The starting design was a nanobody of 124 residues, modelled against an HMA domain-containing protein from Lactobacillales. Its CDR3 loop lay across an acidic helix of the target and the neighbouring strands. All structures and effects on binding described here were computed, not measured, and may be mistaken.

Target sequence: MQKILAEVKDMYCYHCEEDIVEALEKIDGVLLAGADFKHNRLVLAYDEKRFSKTQLSDIVTSVGFTVTRVLEKP

Starting nanobody: QVQLVESGGGSVQAGGSLRLSCAASGSISSFNLLAWFRQAPGKGREGVAVIAGGPHYADAVKGRFTISQDNAKNTLYLQMNSLKPEDTAMYYCAASHFKVRLRRIFAAEAYQYWGQGTQVTVSS

Predicted structure:
Amino acid sequence: MQKILAEVKDMYCYHCEEDIVEALEKIDGVLLAGADFKHNRLVLAYDEKRFSKTQLSDIVTSVGFTVTRVLEKP
Amino acid sequence: QVQLVESGGGSVQAGGSLRLSCAASGSISSFNLLAWFRQAPGKGREGVAVIAGGPHYADAVKGRFTISQDNAKNTLYLQMNSLKPEDTAMYYCAASHFKVRLRRIFAAEAYQYWGQGTQVTVSS
């Protein structure tokens, strides 16, 4: 299991935090998702045997947001 | 940015009580999650008590431990009563701005900020 912290953009609806987290956790191999729209942050715990870090941008885009930066340390 | 400092650990006989404190450098009312975790030697870090809207407890501590916060003092507390030798561990304060599913509030991966820990030792 690996954990990644991402800076994202287009997170203007804080009601969406719960919806985004729910959508991300439905993706096979995502073990935990957390969202903080106030600070434009997303956290994912994922099975590295199922995803690479490059696929994480696609996952975030699939729920309507864009990764601007991957933060390697929380 | 955010610093968390635990205190109140120590040695106590079984059946005793301790109160842990966690001082925060920023406003604790801004966090979606405030928690105490513990780690015994040779074991993984496990969630003990969490404030996520209201208090939540691991089954092993229900009825014995109480989590609370004092927003004016920026301090999170853990009141530990009826202590048992199996409660012996390093106790960590943790906090997060992340919104997570309720079933994930005890997962260490949800937490952004961690204290250095305070040791609790319960002798029989």

Residues are numbered sequentially along each chain, not by an antibody scheme. On the strand side, the binder's Phe98 rested against the target's Leu5, Gly34 to Asp36 and Arg41 to Val43, while His97 met target Asp36 and His39, and Glu109 met target Met1, Lys3 and Ala45. Facing the helix were the binder's Lys99, Arg101, Arg103 and Arg104. Each round mutated the incumbent, the best design up to that point.

## Round 1: positions 99 and 103

With tyrosine in place of Lys99 and serine in place of Arg103, the complex was predicted to form more readily. Salt bridges to the target's Glu18 and Glu25 were lost, and Ser103 made no lasting contact. Tyr99, however, still lay against target Glu17 and Glu18, kept the backbone hydrogen bond to Ala35 and reached Val21. Covering this nonpolar residue may have outweighed the lost charges, though neither mutation was tested alone. Both were carried forward.

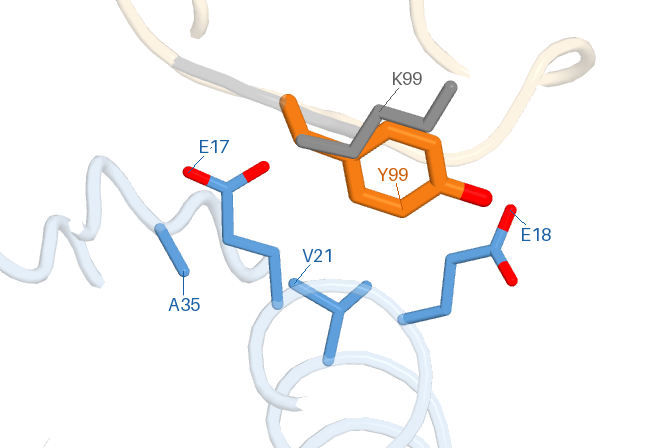
Tyrosine (orange) in place of Lys99 (gray), with the target's Glu17, Glu18, Val21 and Ala35 in blue. In every panel, a dashed line is a polar contact in that particular model; the discussion ignores those that don't recur across predictions.

## Round 2: positions 98 and 99

The binder bearing tyrosine in place of Phe98 and glutamate in place of Tyr99 was predicted to engage the target far less tightly than the incumbent. It could not be placed reliably. Plausibly, the hydroxyl disturbed the packing on the strands, or the new carboxylate was repelled by the target's Glu17 and Glu18.

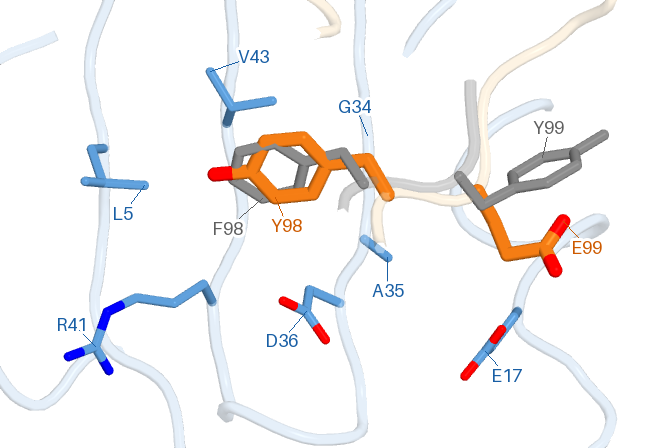
Tyrosine at 98 and glutamate at 99, near target Leu5, Glu17, Ala35 and Val43.

## Round 3: positions 98 and 111

Arginine in place of Phe98, with asparagine in place of Tyr111, made a much looser predicted partner. No dependable binding geometry emerged. Tyr111 had offered a backbone hydrogen bond to the target's Lys3, but the likelier liability was a charged group at the largely nonpolar site of Phe98, beside target Arg41.

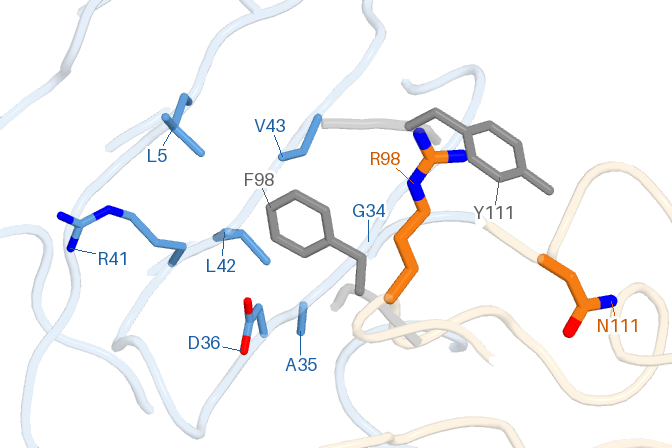
Arginine at 98 and asparagine at 111, with target Leu5, Asp36, Arg41 and Val43.

## Round 4: positions 99 and 101

After tryptophan was put in place of Tyr99 and methionine in place of Arg101, predicted affinity fell sharply. Trp99 retained the tyrosine's contacts. Met101 stayed on the target's Val21 and Glu25 and added Glu22, but lacked the salt bridge to Glu25 that arginine made in the incumbent. These modest differences did not explain so large a loss.

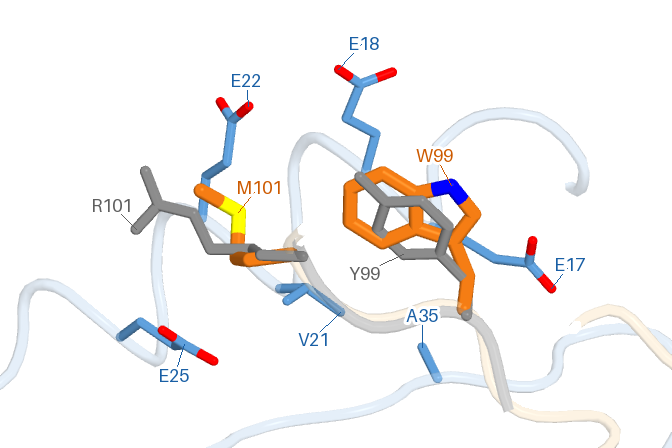
Tryptophan at 99 and methionine at 101, with target Glu17, Glu18, Val21, Glu22 and Glu25.

## Round 5: position 101

With tryptophan in place of Arg101, the modelled complex formed more readily. The indole gave up the salt bridge to the target's Glu25 but lay across Val21, Glu22 and Glu25. A broad ring presumably suited the valine and the aliphatic stems of the glutamates better than a flexible, charged chain did. This variant became the incumbent.

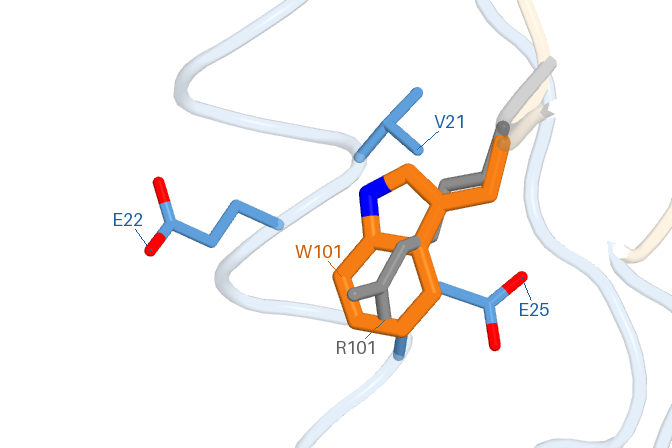
Tryptophan in place of Arg101, beside target Val21, Glu22 and Glu25.

## Round 6: positions 99 and 101

The binder carrying valine in place of Tyr99 and tyrosine in place of Trp101 was expected to hold the target far less tightly. Tyr101 touched the same residues as tryptophan had. Val99 kept the target's Glu17 and the backbone bond to Ala35 but fell short of Glu18 and Val21, which suggested that reach mattered here.

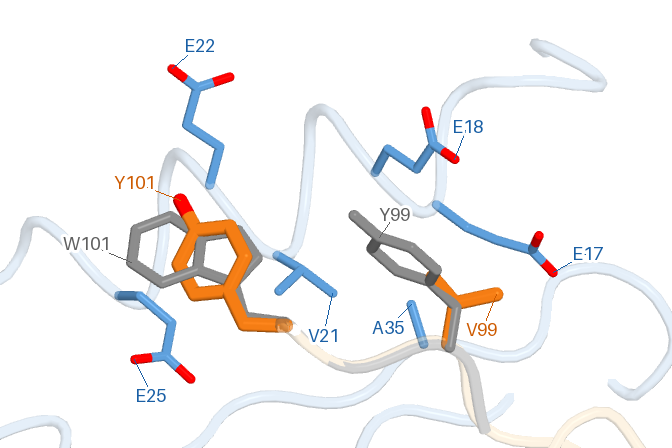
Valine at 99 and tyrosine at 101, with target Glu17, Glu18, Val21, Glu22 and Glu25.

## Round 7: positions 98 and 110

Engineering tyrosine in place of Phe98 and valine in place of Ala110 gave a far looser computed partner, with no trustworthy placement. Ala110 had only grazed the target's Leu32, so the closely packed position 98 was the stronger suspect.

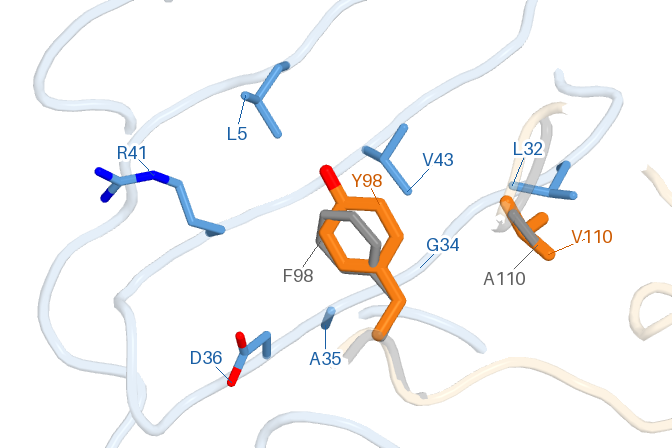
Tyrosine at 98 and valine at 110, laid onto the earlier pose near target Leu5, Leu32 and Val43.

## Round 8: positions 98 and 109

After glutamate was introduced in place of Phe98 and arginine in place of Glu109, the binder showed a large predicted loss of affinity, and its position became uncertain. Either mutation could have been responsible, since one brought an acid near the target's Asp36 and the other a positive charge near its Lys3.

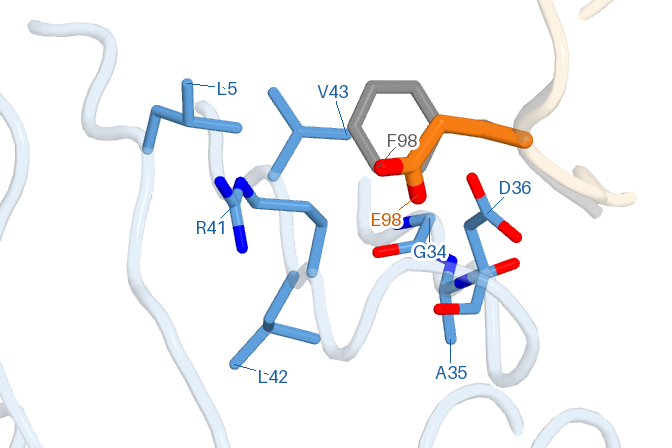
Glutamate at 98, laid onto the earlier pose among target Leu5, Asp36, Arg41 and Val43.

## Round 9: position 111

With phenylalanine in place of Tyr111, the complex was predicted to form about as readily as before. Both residues only brushed the target's Lys3, so the hydroxyl appeared dispensable. The incumbent was retained.

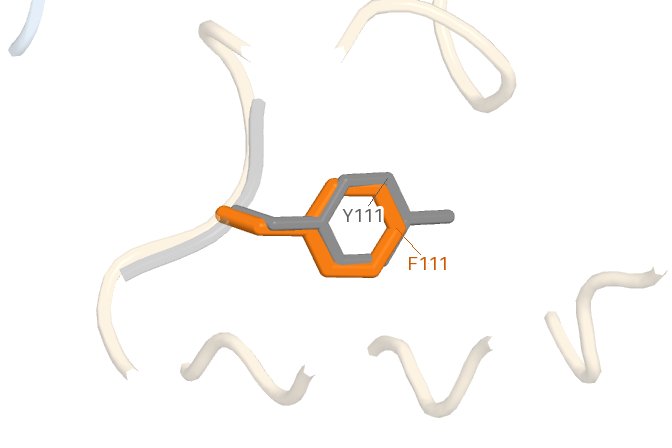
Phenylalanine in place of Tyr111, with no target residue close enough to be drawn.

## Round 10: position 104

The binder bearing phenylalanine in place of Arg104 was predicted to engage the target far more weakly, and found no convincing orientation. Arginine had formed a salt bridge with the target's Glu25, hydrogen-bonded to the Leu31 backbone and leaned on Leu32. A phenyl ring could supply neither polar bond, and its bulk may also have fitted poorly.

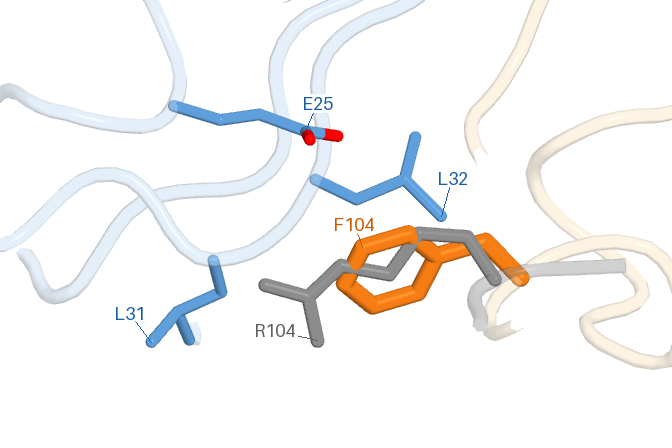
Phenylalanine in place of Arg104, with target Glu25, Leu31 and Leu32.

## Round 11: positions 97 and 104

Aspartate in place of His97, with glycine in place of Arg104, produced a looser predicted partner. Asp97 lost the target's His39 and sat near the like-charged Asp36, while Gly104 forfeited arginine's polar bonds. The binder's Val100 gained contact with target Leu32, but Phe98 lost target Leu5 and Glu109 its backbone bond to target Lys3, suggesting that the loop had shifted.

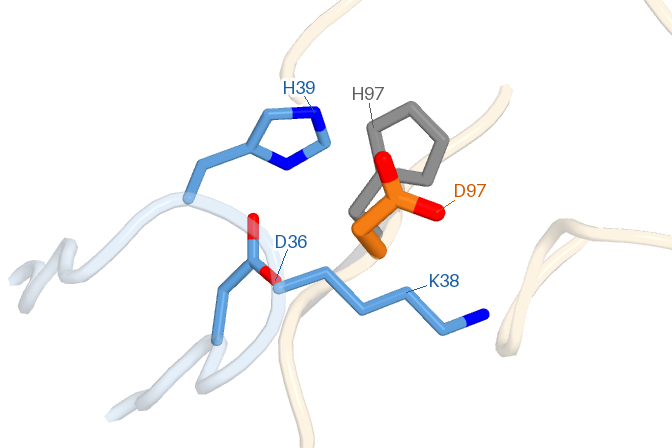
Aspartate in place of His97, with target Asp36, Lys38 and His39.

## Round 12: position 98

After tyrosine alone was put in place of Phe98, computed affinity dropped steeply and no reliable complex was obtained. The site on the strands seemed unable to accommodate even one added hydroxyl, whether for lack of room or of a hydrogen-bonding partner. This mutation could by itself have accounted for rounds 2 and 7.

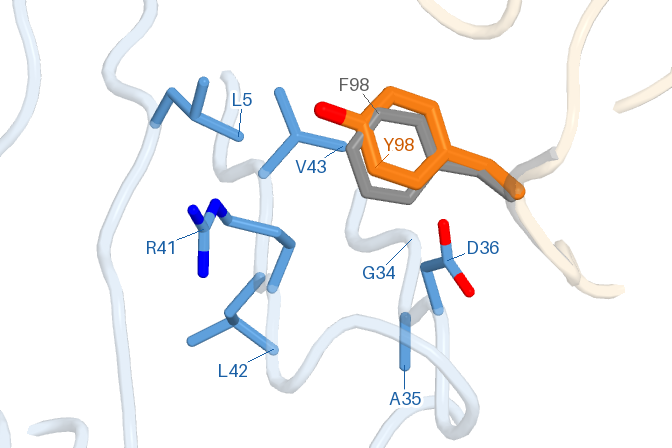
Tyrosine in place of Phe98, among target Leu5, Gly34, Ala35, Asp36 and Val43.

## Round 13: position 99

With threonine in place of Tyr99, the modelled complex formed far less readily. Thr99 kept the backbone bond to the target's Ala35 and gained a hydrogen bond to Glu17, and the binder's Arg104 added packing against target Glu25. These gains apparently could not compensate for losing contact with target Glu18 and Val21, as valine also had.

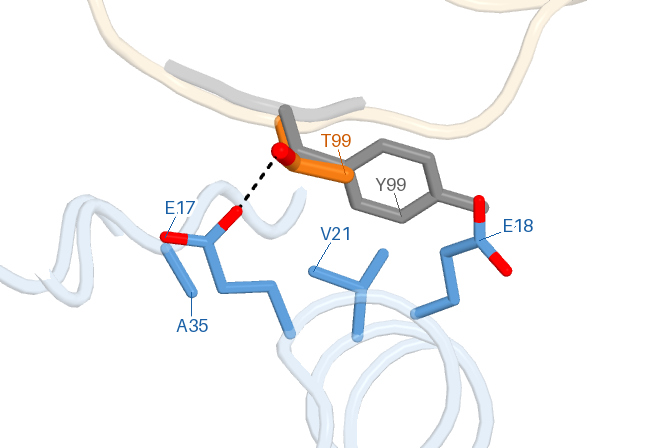
Threonine in place of Tyr99, with target Glu17, Glu18, Val21 and Ala35.

## Round 14: positions 98 and 99

The binder carrying methionine in place of Phe98 and glycine in place of Tyr99 was expected to bind far less tightly. Its placement was unresolved. Two neighbouring rings had been removed at once, probably reducing the packing on both strands and helix, and glycine may have loosened the loop.

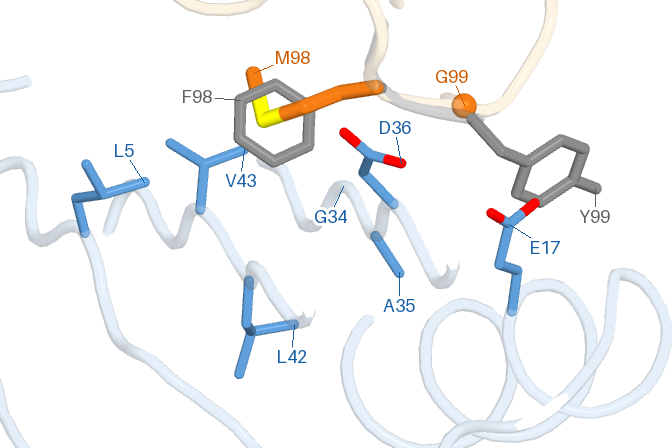
Methionine at 98 and glycine at 99, laid onto the earlier pose near target Leu5, Glu17, Ala35 and Val43.

## Round 15: positions 98 and 101

Isoleucine in place of Phe98, with tyrosine in place of Trp101, yielded a much looser predicted partner. Tyr101 again preserved the helix contacts, whereas Ile98 reached only the target's Gly34, Ala35 and Val43. Hydrophobicity without the ring's breadth seemed insufficient, although the tyrosine may have shared in the loss.

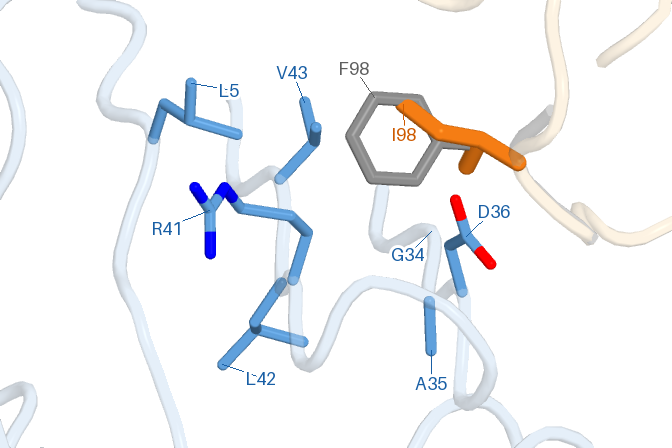
Isoleucine in place of Phe98, with target Leu5, Gly34, Ala35, Arg41 and Val43.

## Round 16: positions 101 and 104

After arginine was restored in place of Trp101 and serine put in place of Arg104, predicted affinity declined. Arg101 regained its salt bridge to the target's Glu25 but left Glu22. Ser104 kept only the contact with target Leu32. Because the first mutation undid the gain of round 5, the serine's own cost was unclear.

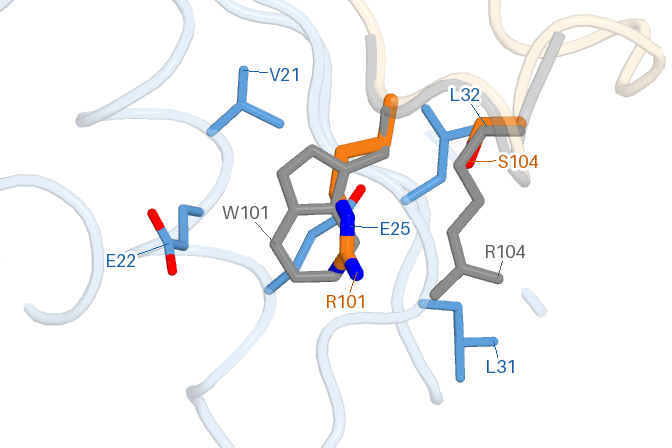
Arginine at 101 and serine at 104, with target Val21, Glu22, Glu25, Leu31 and Leu32.

## Round 17: positions 99 and 111

With leucine in place of Tyr99 and serine in place of Tyr111, the complex was predicted to form far less readily, and no arrangement was well supported. Tyr111 had scarcely met the target, which pointed to the missing ring at 99, though serine might have altered the loop's own structure.

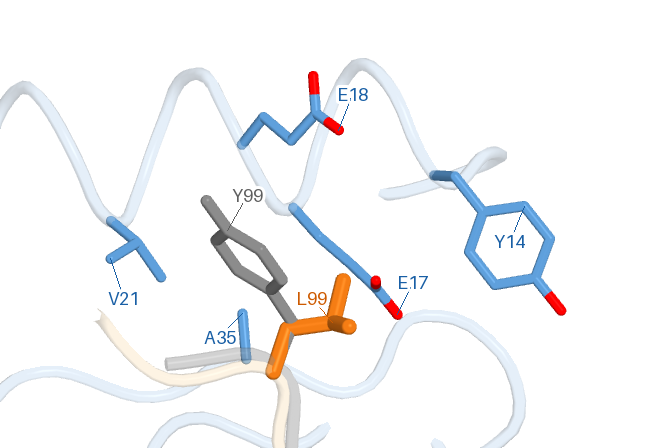
Leucine at 99, laid onto the earlier pose near target Tyr14, Glu17, Glu18 and Val21.

## Round 18: positions 99 and 109

The binder bearing arginine in place of Tyr99 and methionine in place of Glu109 engaged the target far less tightly in the prediction. Met109 kept the glutamate's contacts, though not its charge. Arg99 formed a salt bridge with the target's Glu18 but missed Val21, much as the original lysine had. Charge pairing again seemed a poor substitute for the ring's packing, although the two mutations were not separated.

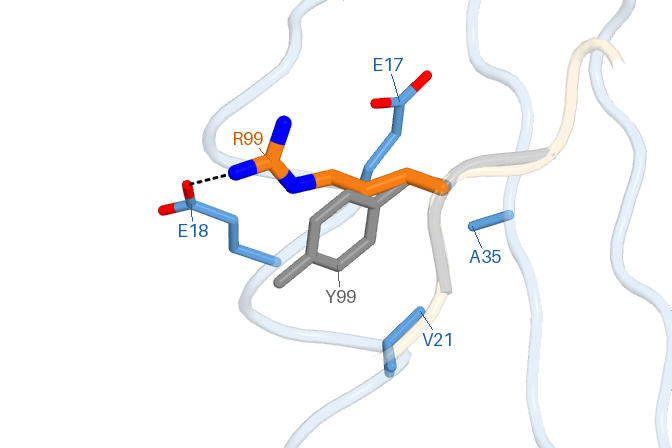
Arginine in place of Tyr99, with target Glu17, Glu18, Val21 and Ala35.

## Round 19: positions 32 and 111

Arginine in place of Asn32, with phenylalanine in place of Tyr111, made a tighter predicted partner. Asn32, in CDR1, had made no stable contact, whereas the longer arginine lay against the target's Tyr14 and formed a salt bridge with Glu17. Phe111 remained marginal and had been neutral alone in round 9, so the gain most likely came from Arg32. Both were kept.

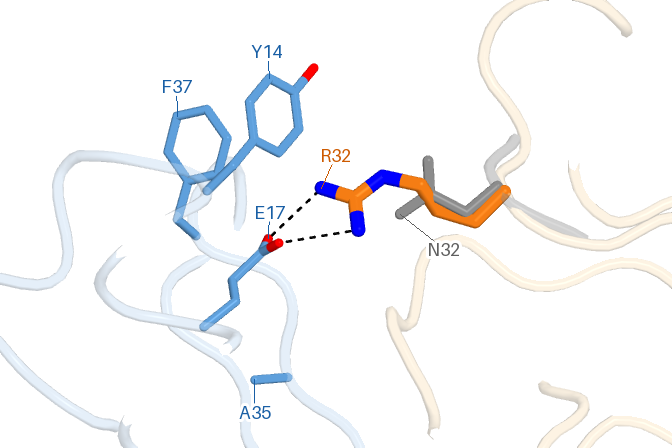
Arginine in place of Asn32, with target Tyr14, Glu17, Ala35 and Phe37.

## The resulting design and the target's preferences

The design from round 19 was the best overall. It carried Arg32, Tyr99, Trp101, Ser103 and Phe111, had a confidently modelled interface, and was predicted to bind far better than the starting nanobody.

Final nanobody: QVQLVESGGGSVQAGGSLRLSCAASGSISSFRLLAWFRQAPGKGREGVAVIAGGPHYADAVKGRFTISQDNAKNTLYLQMNSLKPEDTAMYYCAASHFYVWLSRIFAAEAFQYWGQGTQVTVSS

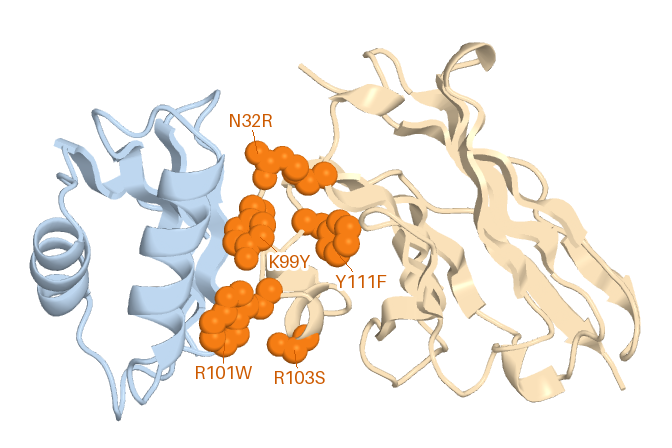
The final complex, with the target in pale blue, the binder in pale orange and the side chains that differ from the start as orange spheres.

The predictions favored an interface built on three aromatic binder residues: phenylalanine at 98 on the target's strands, tyrosine at 99 spanning target Glu17, Glu18 and Val21 above a backbone bond to Ala35, and tryptophan at 101 across target Val21, Glu22 and Glu25. Arginines suited the flanks, at 32 for target Tyr14 and Glu17, and at 104 for target Glu25 and the Leu31 backbone. The binder's His97 and Glu109 supplied further contacts but were never varied alone, while its salt bridge from 103 and hydroxyl at 111 appeared expendable.

The predictions disfavored every replacement tried for Phe98, even tyrosine, along with short side chains at 99, phenylalanine at 104 and, less certainly, an acid at 97. Acidic as the target's helix was, they favored covering its middle with rings and reserving positive charge for its edges.